Q: The target is the divalent-cation tolerance protein CutA from Alphaproteobacteria: MSDVSLIYTTWPDEKSARQAAAKLLEARMIACANLLPGGTSFFQWQGRVQAETEWVMILKTARGAACAEAVKALHPYEEPAILEWLVEPDGSSAGFLDWVRAETLR

The starting nanobody, numbered sequentially along its chain, is: QVQLVESGGGLVQAGGSLRLSCAASGRGVSKFRMGWFRQAPGKEREFVAVVGWTDLYTDYAHSVKGRFTISRDNAKNTVYLQMNSLKPEDTAVYYCAVIRRLRKNDKTIYWGQGTQVTVSS

Predicted structure:
Amino acid sequence: MSDVSLIYTTWPDEKSARQAAAKLLEARMIACANLLPGGTSFFQWQGRVQAETEWVMILKTARGAACAEAVKALHPYEEPAILEWLVEPDGSSAGFLDWVRAETLR
Amino acid sequence: QVQLVESGGGLVQAGGSLRLSCAASGRGVSKFRMGWFRQAPGKEREFVAVVGWTDLYTDYAHSVKGRFTISRDNAKNTVYLQMNSLKPEDTAVYYCAVIRRLRKNDKTIYWGQGTQVTVSS
């Protein structure tokens, strides 16, 4: 069985995230995307603490590595946040995991 | 440092075609978005088309969708704009752009010198 992943991503605006979600779905790189309205990212940048309003998008896929590469190609940032979390099958909804595999493995 | 070399502009009749090209050089440019903007006399510079480092991402201004196609040759770091079914309102100076975006509020656009496209009616 292929592993299912959540991929955590952040985006500078809703438009870039929505365009990426559409392309990833069309290419069957993901089974779904959850787009969360605005959060604030806090981080060190050029020696100062910065704050930016960003969009969080969580992707569900059985093609984690391929999906991460596709996100990099679609992303406005040069080095975007792309964090993969493997889903533990025993603690998860088996039918949902099977659906994710069916949507992304053909 | 990013350097841009544009070519392919000229005079063409309405309904005709032109192909613009822009070769980019500089550290890291293969991972940057590339695109085209245009500026007609007396108007603001406007977005035309953009492509990511692969053709998985493309975007177009509404006014050119279906008529213009952007493409990219990563071996040459060259972006192309195929312009078909040209109209007099497409007359403008066309600027190649390389877009580097590190963060939401850290974005740099490198511009070419521009190439004139004139569409006669």

A: Everything said here about structures and binding comes from computational prediction, not measurement.

Q: What does the binder replacement R103V do in CDR3?

A: It is predicted to be strongly deleterious. Arg103 lies against the target's Phe43 and Trp45 and forms salt bridges with its Glu52 and Glu54. With valine, the model cannot place the binder reliably. This patch of aromatic and acidic strand residues probably needs a long side chain with a positive tip.

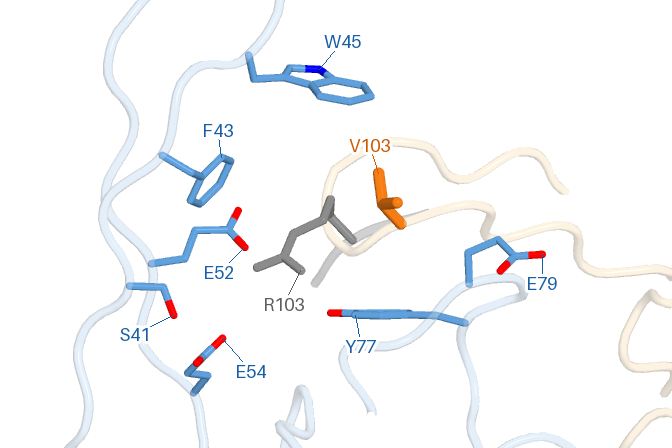
R103V near target Phe43, Trp45, Glu52 and Glu54, with the old side chain gray, the new one orange and target residues blue. Here and below, any dashes link polar atoms that lie close in one sampled model; the text counts only contacts that most of the models share.

Q: And leucine there, R103L?

A: That is also a large predicted loss, again without a dependable binding mode. Leucine reaches farther than valine but cannot pair with the glutamates, which suggests that hydrophobic bulk is not enough. The starting design remains the parent, meaning the best design so far, on which each trial builds.

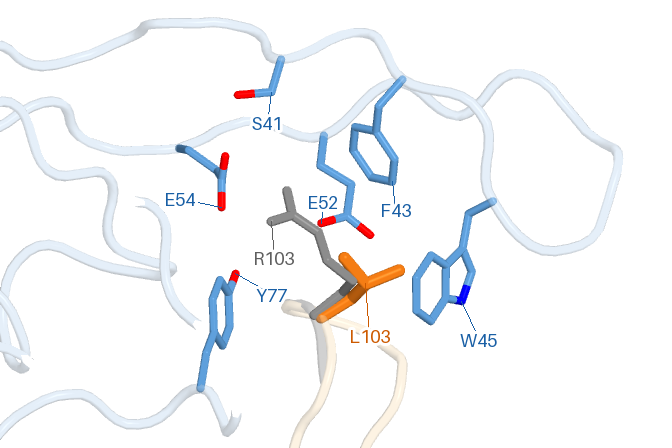
R103L beside target Phe43, Trp45, Glu52 and Glu54.

Q: How does D106N fare, farther along CDR3?

A: It is predicted to be beneficial, and Asn106 enters the parent. Asp106 hydrogen-bonds to the target's Trp45 and Gln46, whereas asparagine only grazes Trp45, so the contacts do not explain the gain. One possibility is that shedding a negative charge helps a loop that faces several target glutamates.

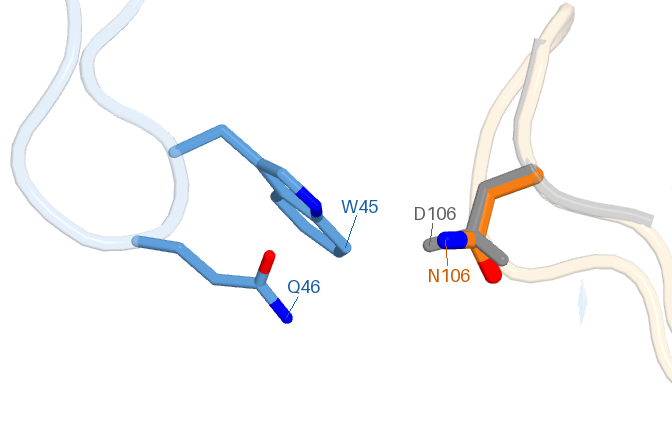
D106N with target Trp45 and Gln46.

Q: What about R101Q in the same loop?

A: The replacement is predicted to be neutral, so the parent keeps Arg101. Glutamine preserves the packing against target Pro76 and Tyr77 and the main-chain hydrogen bond with Glu78. Contact with target Pro12 goes, as does the packing of binder Lys104 against target Glu52. A bond between backbones needs no particular side chain, which may explain the tolerance.

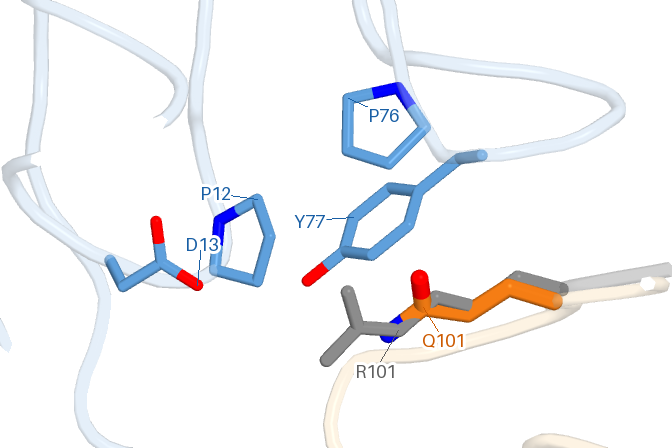
R101Q among target Pro12, Asp13, Pro76 and Tyr77.

Q: What happens next door with L102I?

A: It is computed to be unfavorable. Leu102 rests against the target's Trp45 and Glu78, while isoleucine leaves Trp45 and merely brushes Tyr77 and Glu78. A new salt bridge from binder Asp59 to target Lys15 does not compensate. Branching close to the backbone may keep the side chain from reaching the tryptophan ring.

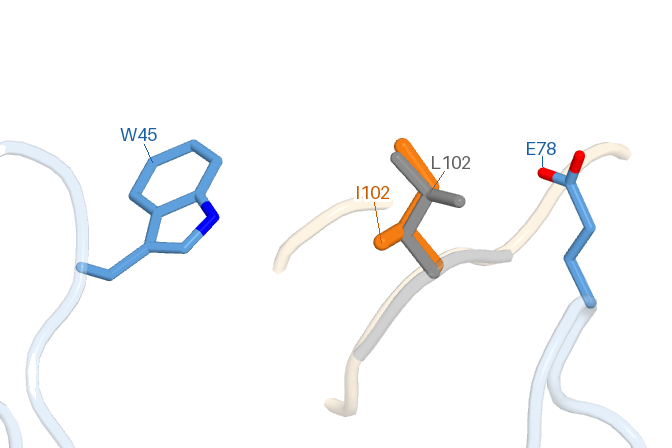
L102I beside target Trp45 and Glu78.

Q: And N105L, also in CDR3?

A: This is predicted to diminish binding sharply. The residue's backbone hydrogen bond to target Glu52 survives, so the local contacts do not account for the drop. Over in CDR2, Trp53 loses a hydrogen bond to the backbone of target Lys72, and Thr54 loses contact with target Ala73. Asparagine may support a loop shape that seats the whole binder.

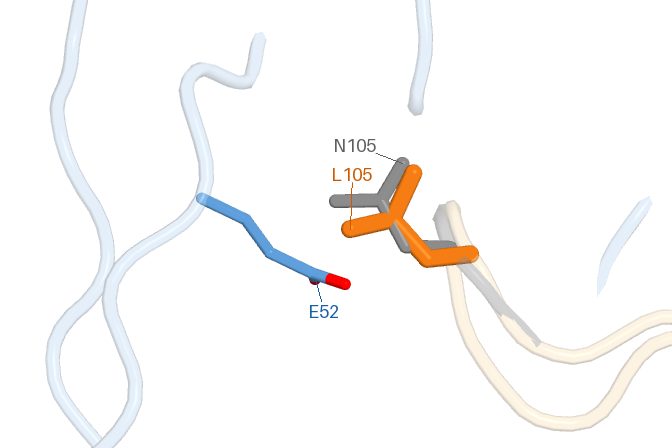
N105L with target Glu52.

Q: Turning to CDR1, what does R33G do?

A: The variant is less likely to bind, by the model. Arg33 hydrogen-bonds to the backbone of target Leu74 and leans on Pro76, where a helix gives way to a loop. Glycine makes no lasting contact. Binder Thr54, Tyr57 and Thr58 pick up interactions with target Ala73, Pro76 and Gln19, respectively, but binder Leu56 and Arg101 lose some packing. The rearrangement apparently cannot stand in for the arginine.

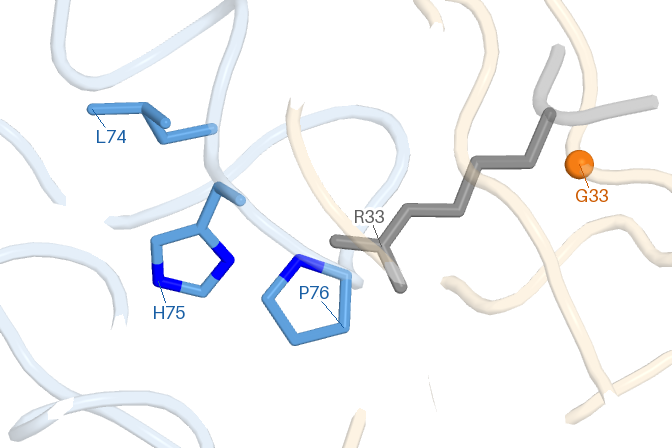
R33G next to target Leu74, His75 and Pro76.

Q: What comes of R100Y in CDR3?

A: A large predicted loss. Arg100 forms a salt bridge with Glu78 in a target loop, and with tyrosine the model finds no convincing arrangement of the complex. Tyrosine can donate a hydrogen bond but carries no positive charge, so the missing ion pair is a likely cause.

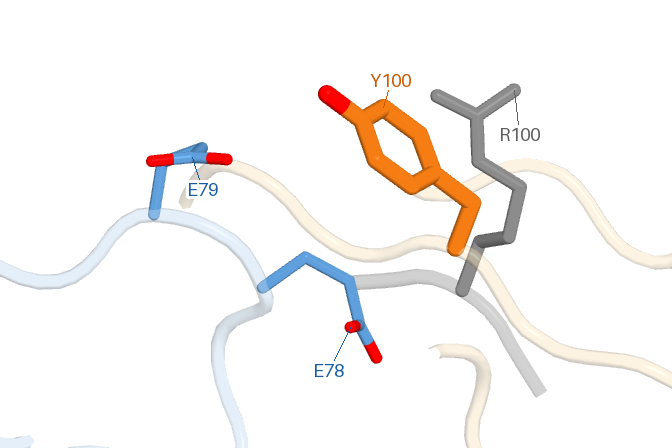
R100Y near target Glu78 and Glu79.

Q: How about W53R in CDR2?

A: It is predicted to boost binding, and Arg53 joins Asn106 in the parent. Like tryptophan, arginine lies along the target's helical Lys72 and Ala73 and hydrogen-bonds to the Lys72 backbone. It also reaches the backbone of target Glu78, while binder Lys31 gains a salt bridge with target Glu79. Its aliphatic stem seems to preserve the packing as its tip supplies extra hydrogen-bond donors near an acidic loop.

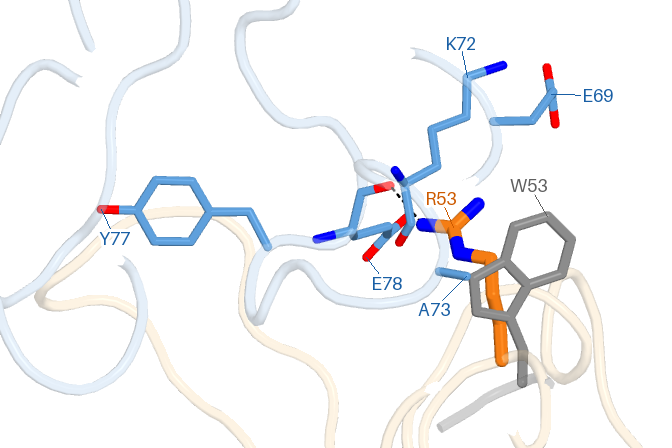
W53R with target Lys72, Ala73, Tyr77 and Glu78.

Q: Back at binder position 102, what does L102R give?

A: A predicted gain, and Arg102 is carried forward too. Arginine touches the same target residues as leucine, Trp45 and Glu78, so no new contact explains the result. An unbranched stem may fit against the tryptophan where isoleucine does not, and positive charge plausibly suits the nearby glutamate even without a salt bridge.

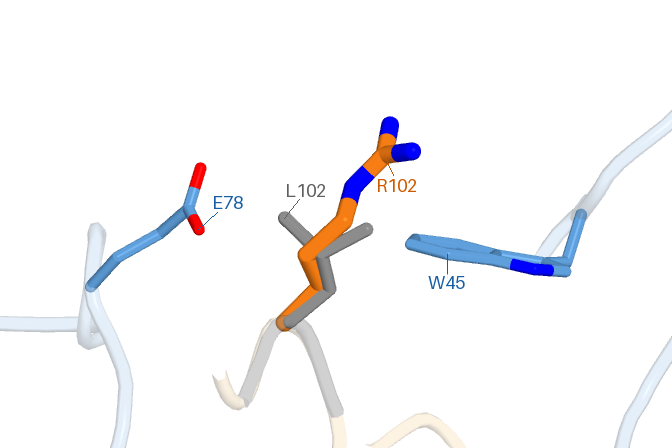
L102R beside target Trp45 and Glu78.

Q: How does R33G behave in this updated parent?

A: It is again predicted to be deleterious. The hold on target Leu74 and Pro76 disappears, and binder Thr54 and Tyr57 once more find new contacts. Meanwhile, binder Lys31 loses its salt bridge, Arg53 its bond to the target's Lys72 backbone, and Leu56 its contact with target Ala70. Added arginines elsewhere do not appear to make Arg33 dispensable.

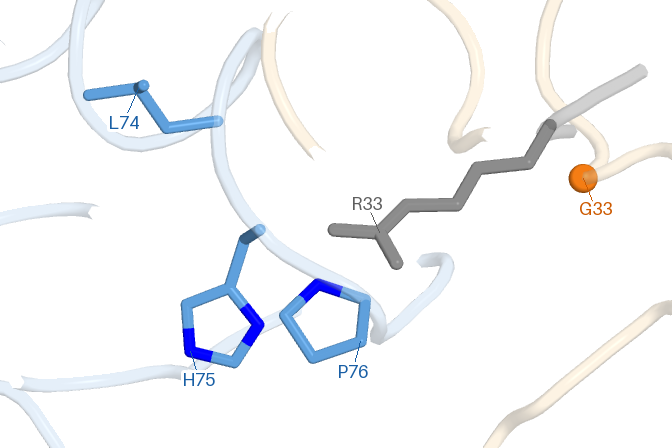
R33G with target Leu74, His75 and Pro76.

Q: And R100Y in this parent?

A: It is computed to be unfavorable, though by less than before. Arg100 both packs and pairs with target Glu78, whereas tyrosine hardly reaches it. Binder Arg102 also loses its packing against that glutamate. The improved parent may cushion the loss of the salt bridge.

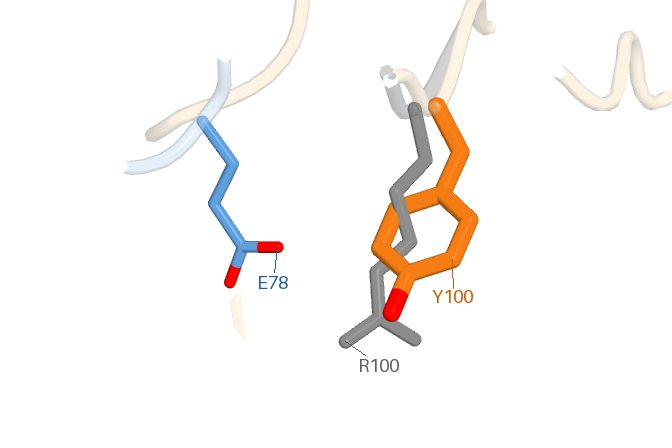
R100Y beside target Glu78.

Q: What is the effect of N106M?

A: It is predicted to be neutral, and Asn106 stays. In this parent, asparagine sits against target Trp45. Methionine covers both Phe43 and Trp45, but binder Arg103 loses its own Trp45 contact, so the changes may cancel. The tie between these uncharged residues fits the idea that removing aspartate's charge is what helps here.

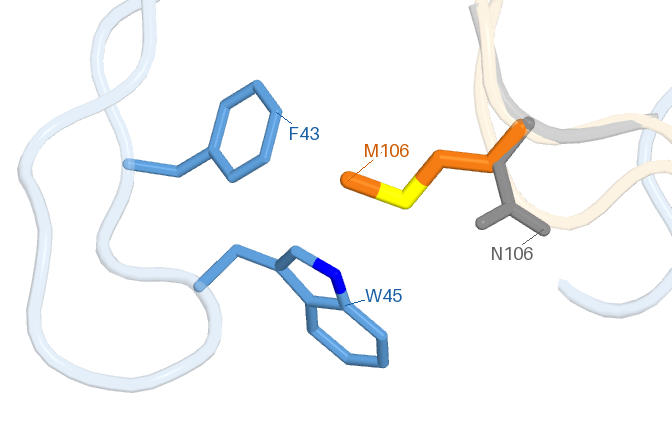
N106M with target Phe43 and Trp45.

Q: What does valine do at binder position 33, in R33V?

A: It is predicted to be strongly deleterious. Valine still touches target Pro76 but has no side-chain donor for the Leu74 backbone. Binder Leu56 also loses contact with target Ala73, and binder Arg102 with target Glu78. The missing hydrogen bond probably matters, although it cannot explain why valine costs more than glycine.

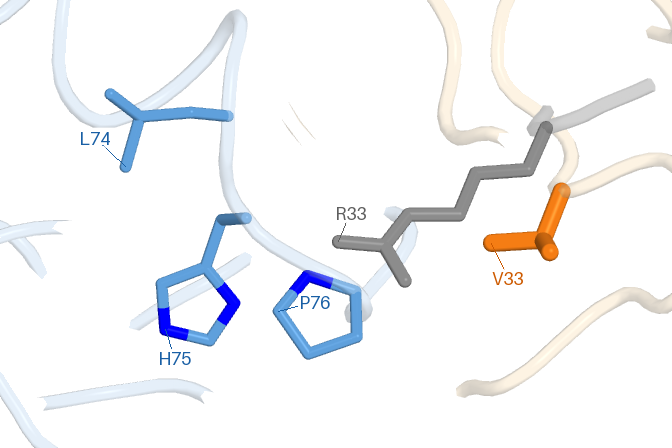
R33V near target Leu74, His75 and Pro76.

Q: How does T54Y fare in CDR2?

A: By the model, this variant is less likely to bind. Threonine and tyrosine both rest on target Ala73, so the contacts offer no clear reason. The larger ring finds no additional partner and may be harder to accommodate against the helix.

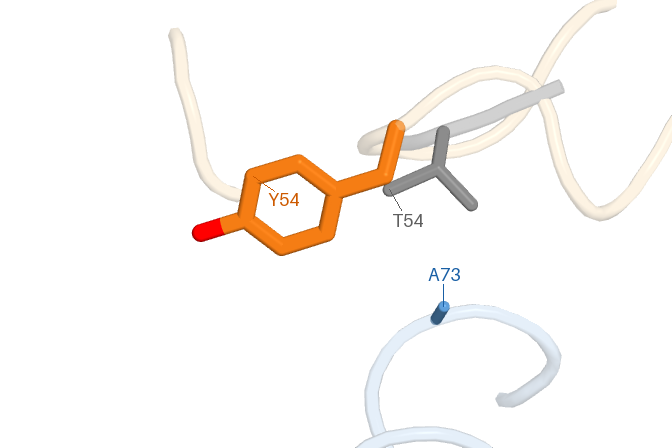
T54Y beside target Ala73.

Q: What about R100F?

A: It is a predicted loss. Phenylalanine gives up Arg100's packing and salt bridge with target Glu78 and has no stable partner on the target. Binder Arg102 switches from packing against Glu78 to pairing with it, without making up the difference. Together with the tyrosine trials, this suggests that position 100 needs a positive charge of its own.

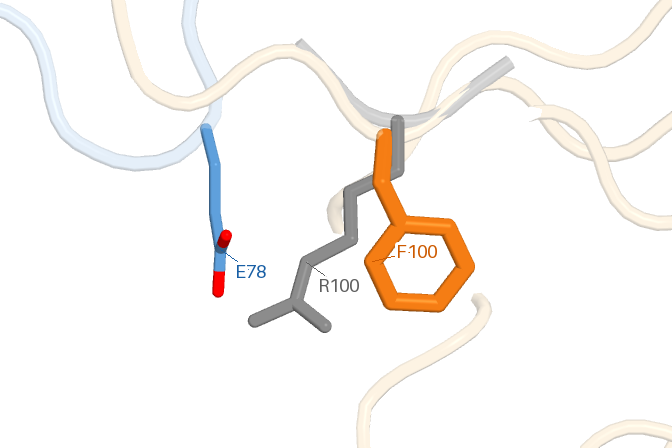
R100F with target Glu78.

Q: What does K104Y do in CDR3?

A: It is computed to be highly unfavorable. Lys104 hydrogen-bonds to the backbones of target Pro12 and Thr53, lies against Pro12 and Glu52, and bonds to Tyr77 through its own backbone. With tyrosine, the binder's placement becomes uncertain. A slender chain ending in an amine probably reaches backbone carbonyls in a space that a rigid ring cannot enter.

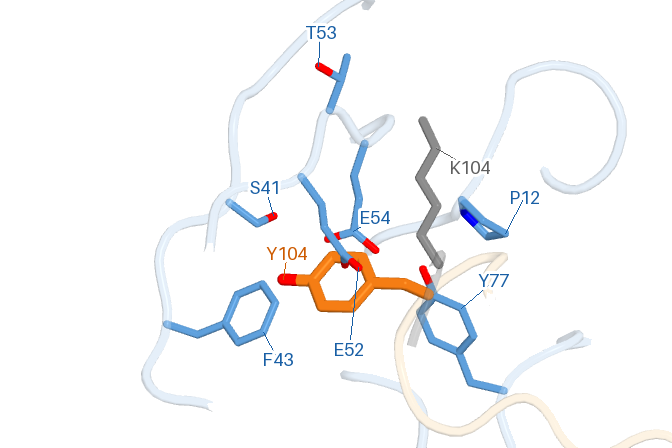
K104Y, laid onto the parent's pose, among target Pro12, Glu52, Thr53 and Tyr77.

Q: And an aromatic ring at binder position 33, R33F?

A: That is predicted to diminish binding. Phenylalanine spreads across target Leu74, His75 and Pro76 but forfeits the hydrogen bond to Leu74. Binder Arg53 trades its bond to the target's Glu78 backbone for one to His75 and stops packing against Lys72. Binder Tyr57 engages target Gln19, while binder Leu56 leaves target Ala73. Broader packing seems a poor substitute for arginine's polar tip.

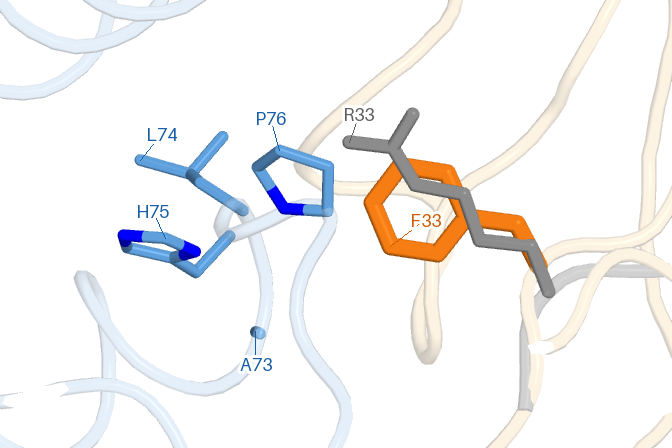
R33F with target Ala73, Leu74, His75 and Pro76.

Q: Which design comes out best overall?

A: The one carrying W53R/L102R/D106N. By the model, it is far more likely to bind than the starting nanobody, and its interface is predicted with confidence.

Its sequence is: QVQLVESGGGLVQAGGSLRLSCAASGRGVSKFRMGWFRQAPGKEREFVAVVGRTDLYTDYAHSVKGRFTISRDNAKNTVYLQMNSLKPEDTAVYYCAVIRRRRKNNKTIYWGQGTQVTVSS

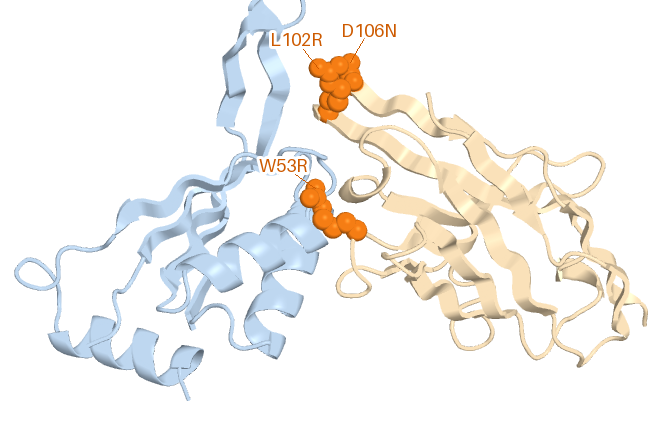
The whole final complex, with the target pale blue, the binder pale orange and the W53R/L102R/D106N side chains as orange spheres.

Q: What does this target want from a binder?

A: The predictions favor long, positively charged side chains that pack with their stems and offer their tips to glutamates or backbone carbonyls. CDR3 carries much of the interface. Its Arg100 pairs with target Glu78, its Arg103 spans target Phe43, Trp45, Glu52 and Glu54, and its Lys104 reaches the backbones of target Pro12 and Thr53. Along the target's helix and following loop, arginine is the preferred residue among those tried at binder positions 33 and 53, where it hydrogen-bonds to the main chain.

Elsewhere on the binder, the predictions favor arginine at 102, asparagine at 105, threonine over tyrosine at 54, and an uncharged residue such as asparagine or methionine over aspartate at 106. Charge seems optional at 101, where glutamine does about as well. They argue against hydrophobic or aromatic replacements at 33, 100, 103 and 104, and against glycine at 33, isoleucine at 102 and leucine at 105, even when new contacts appear elsewhere.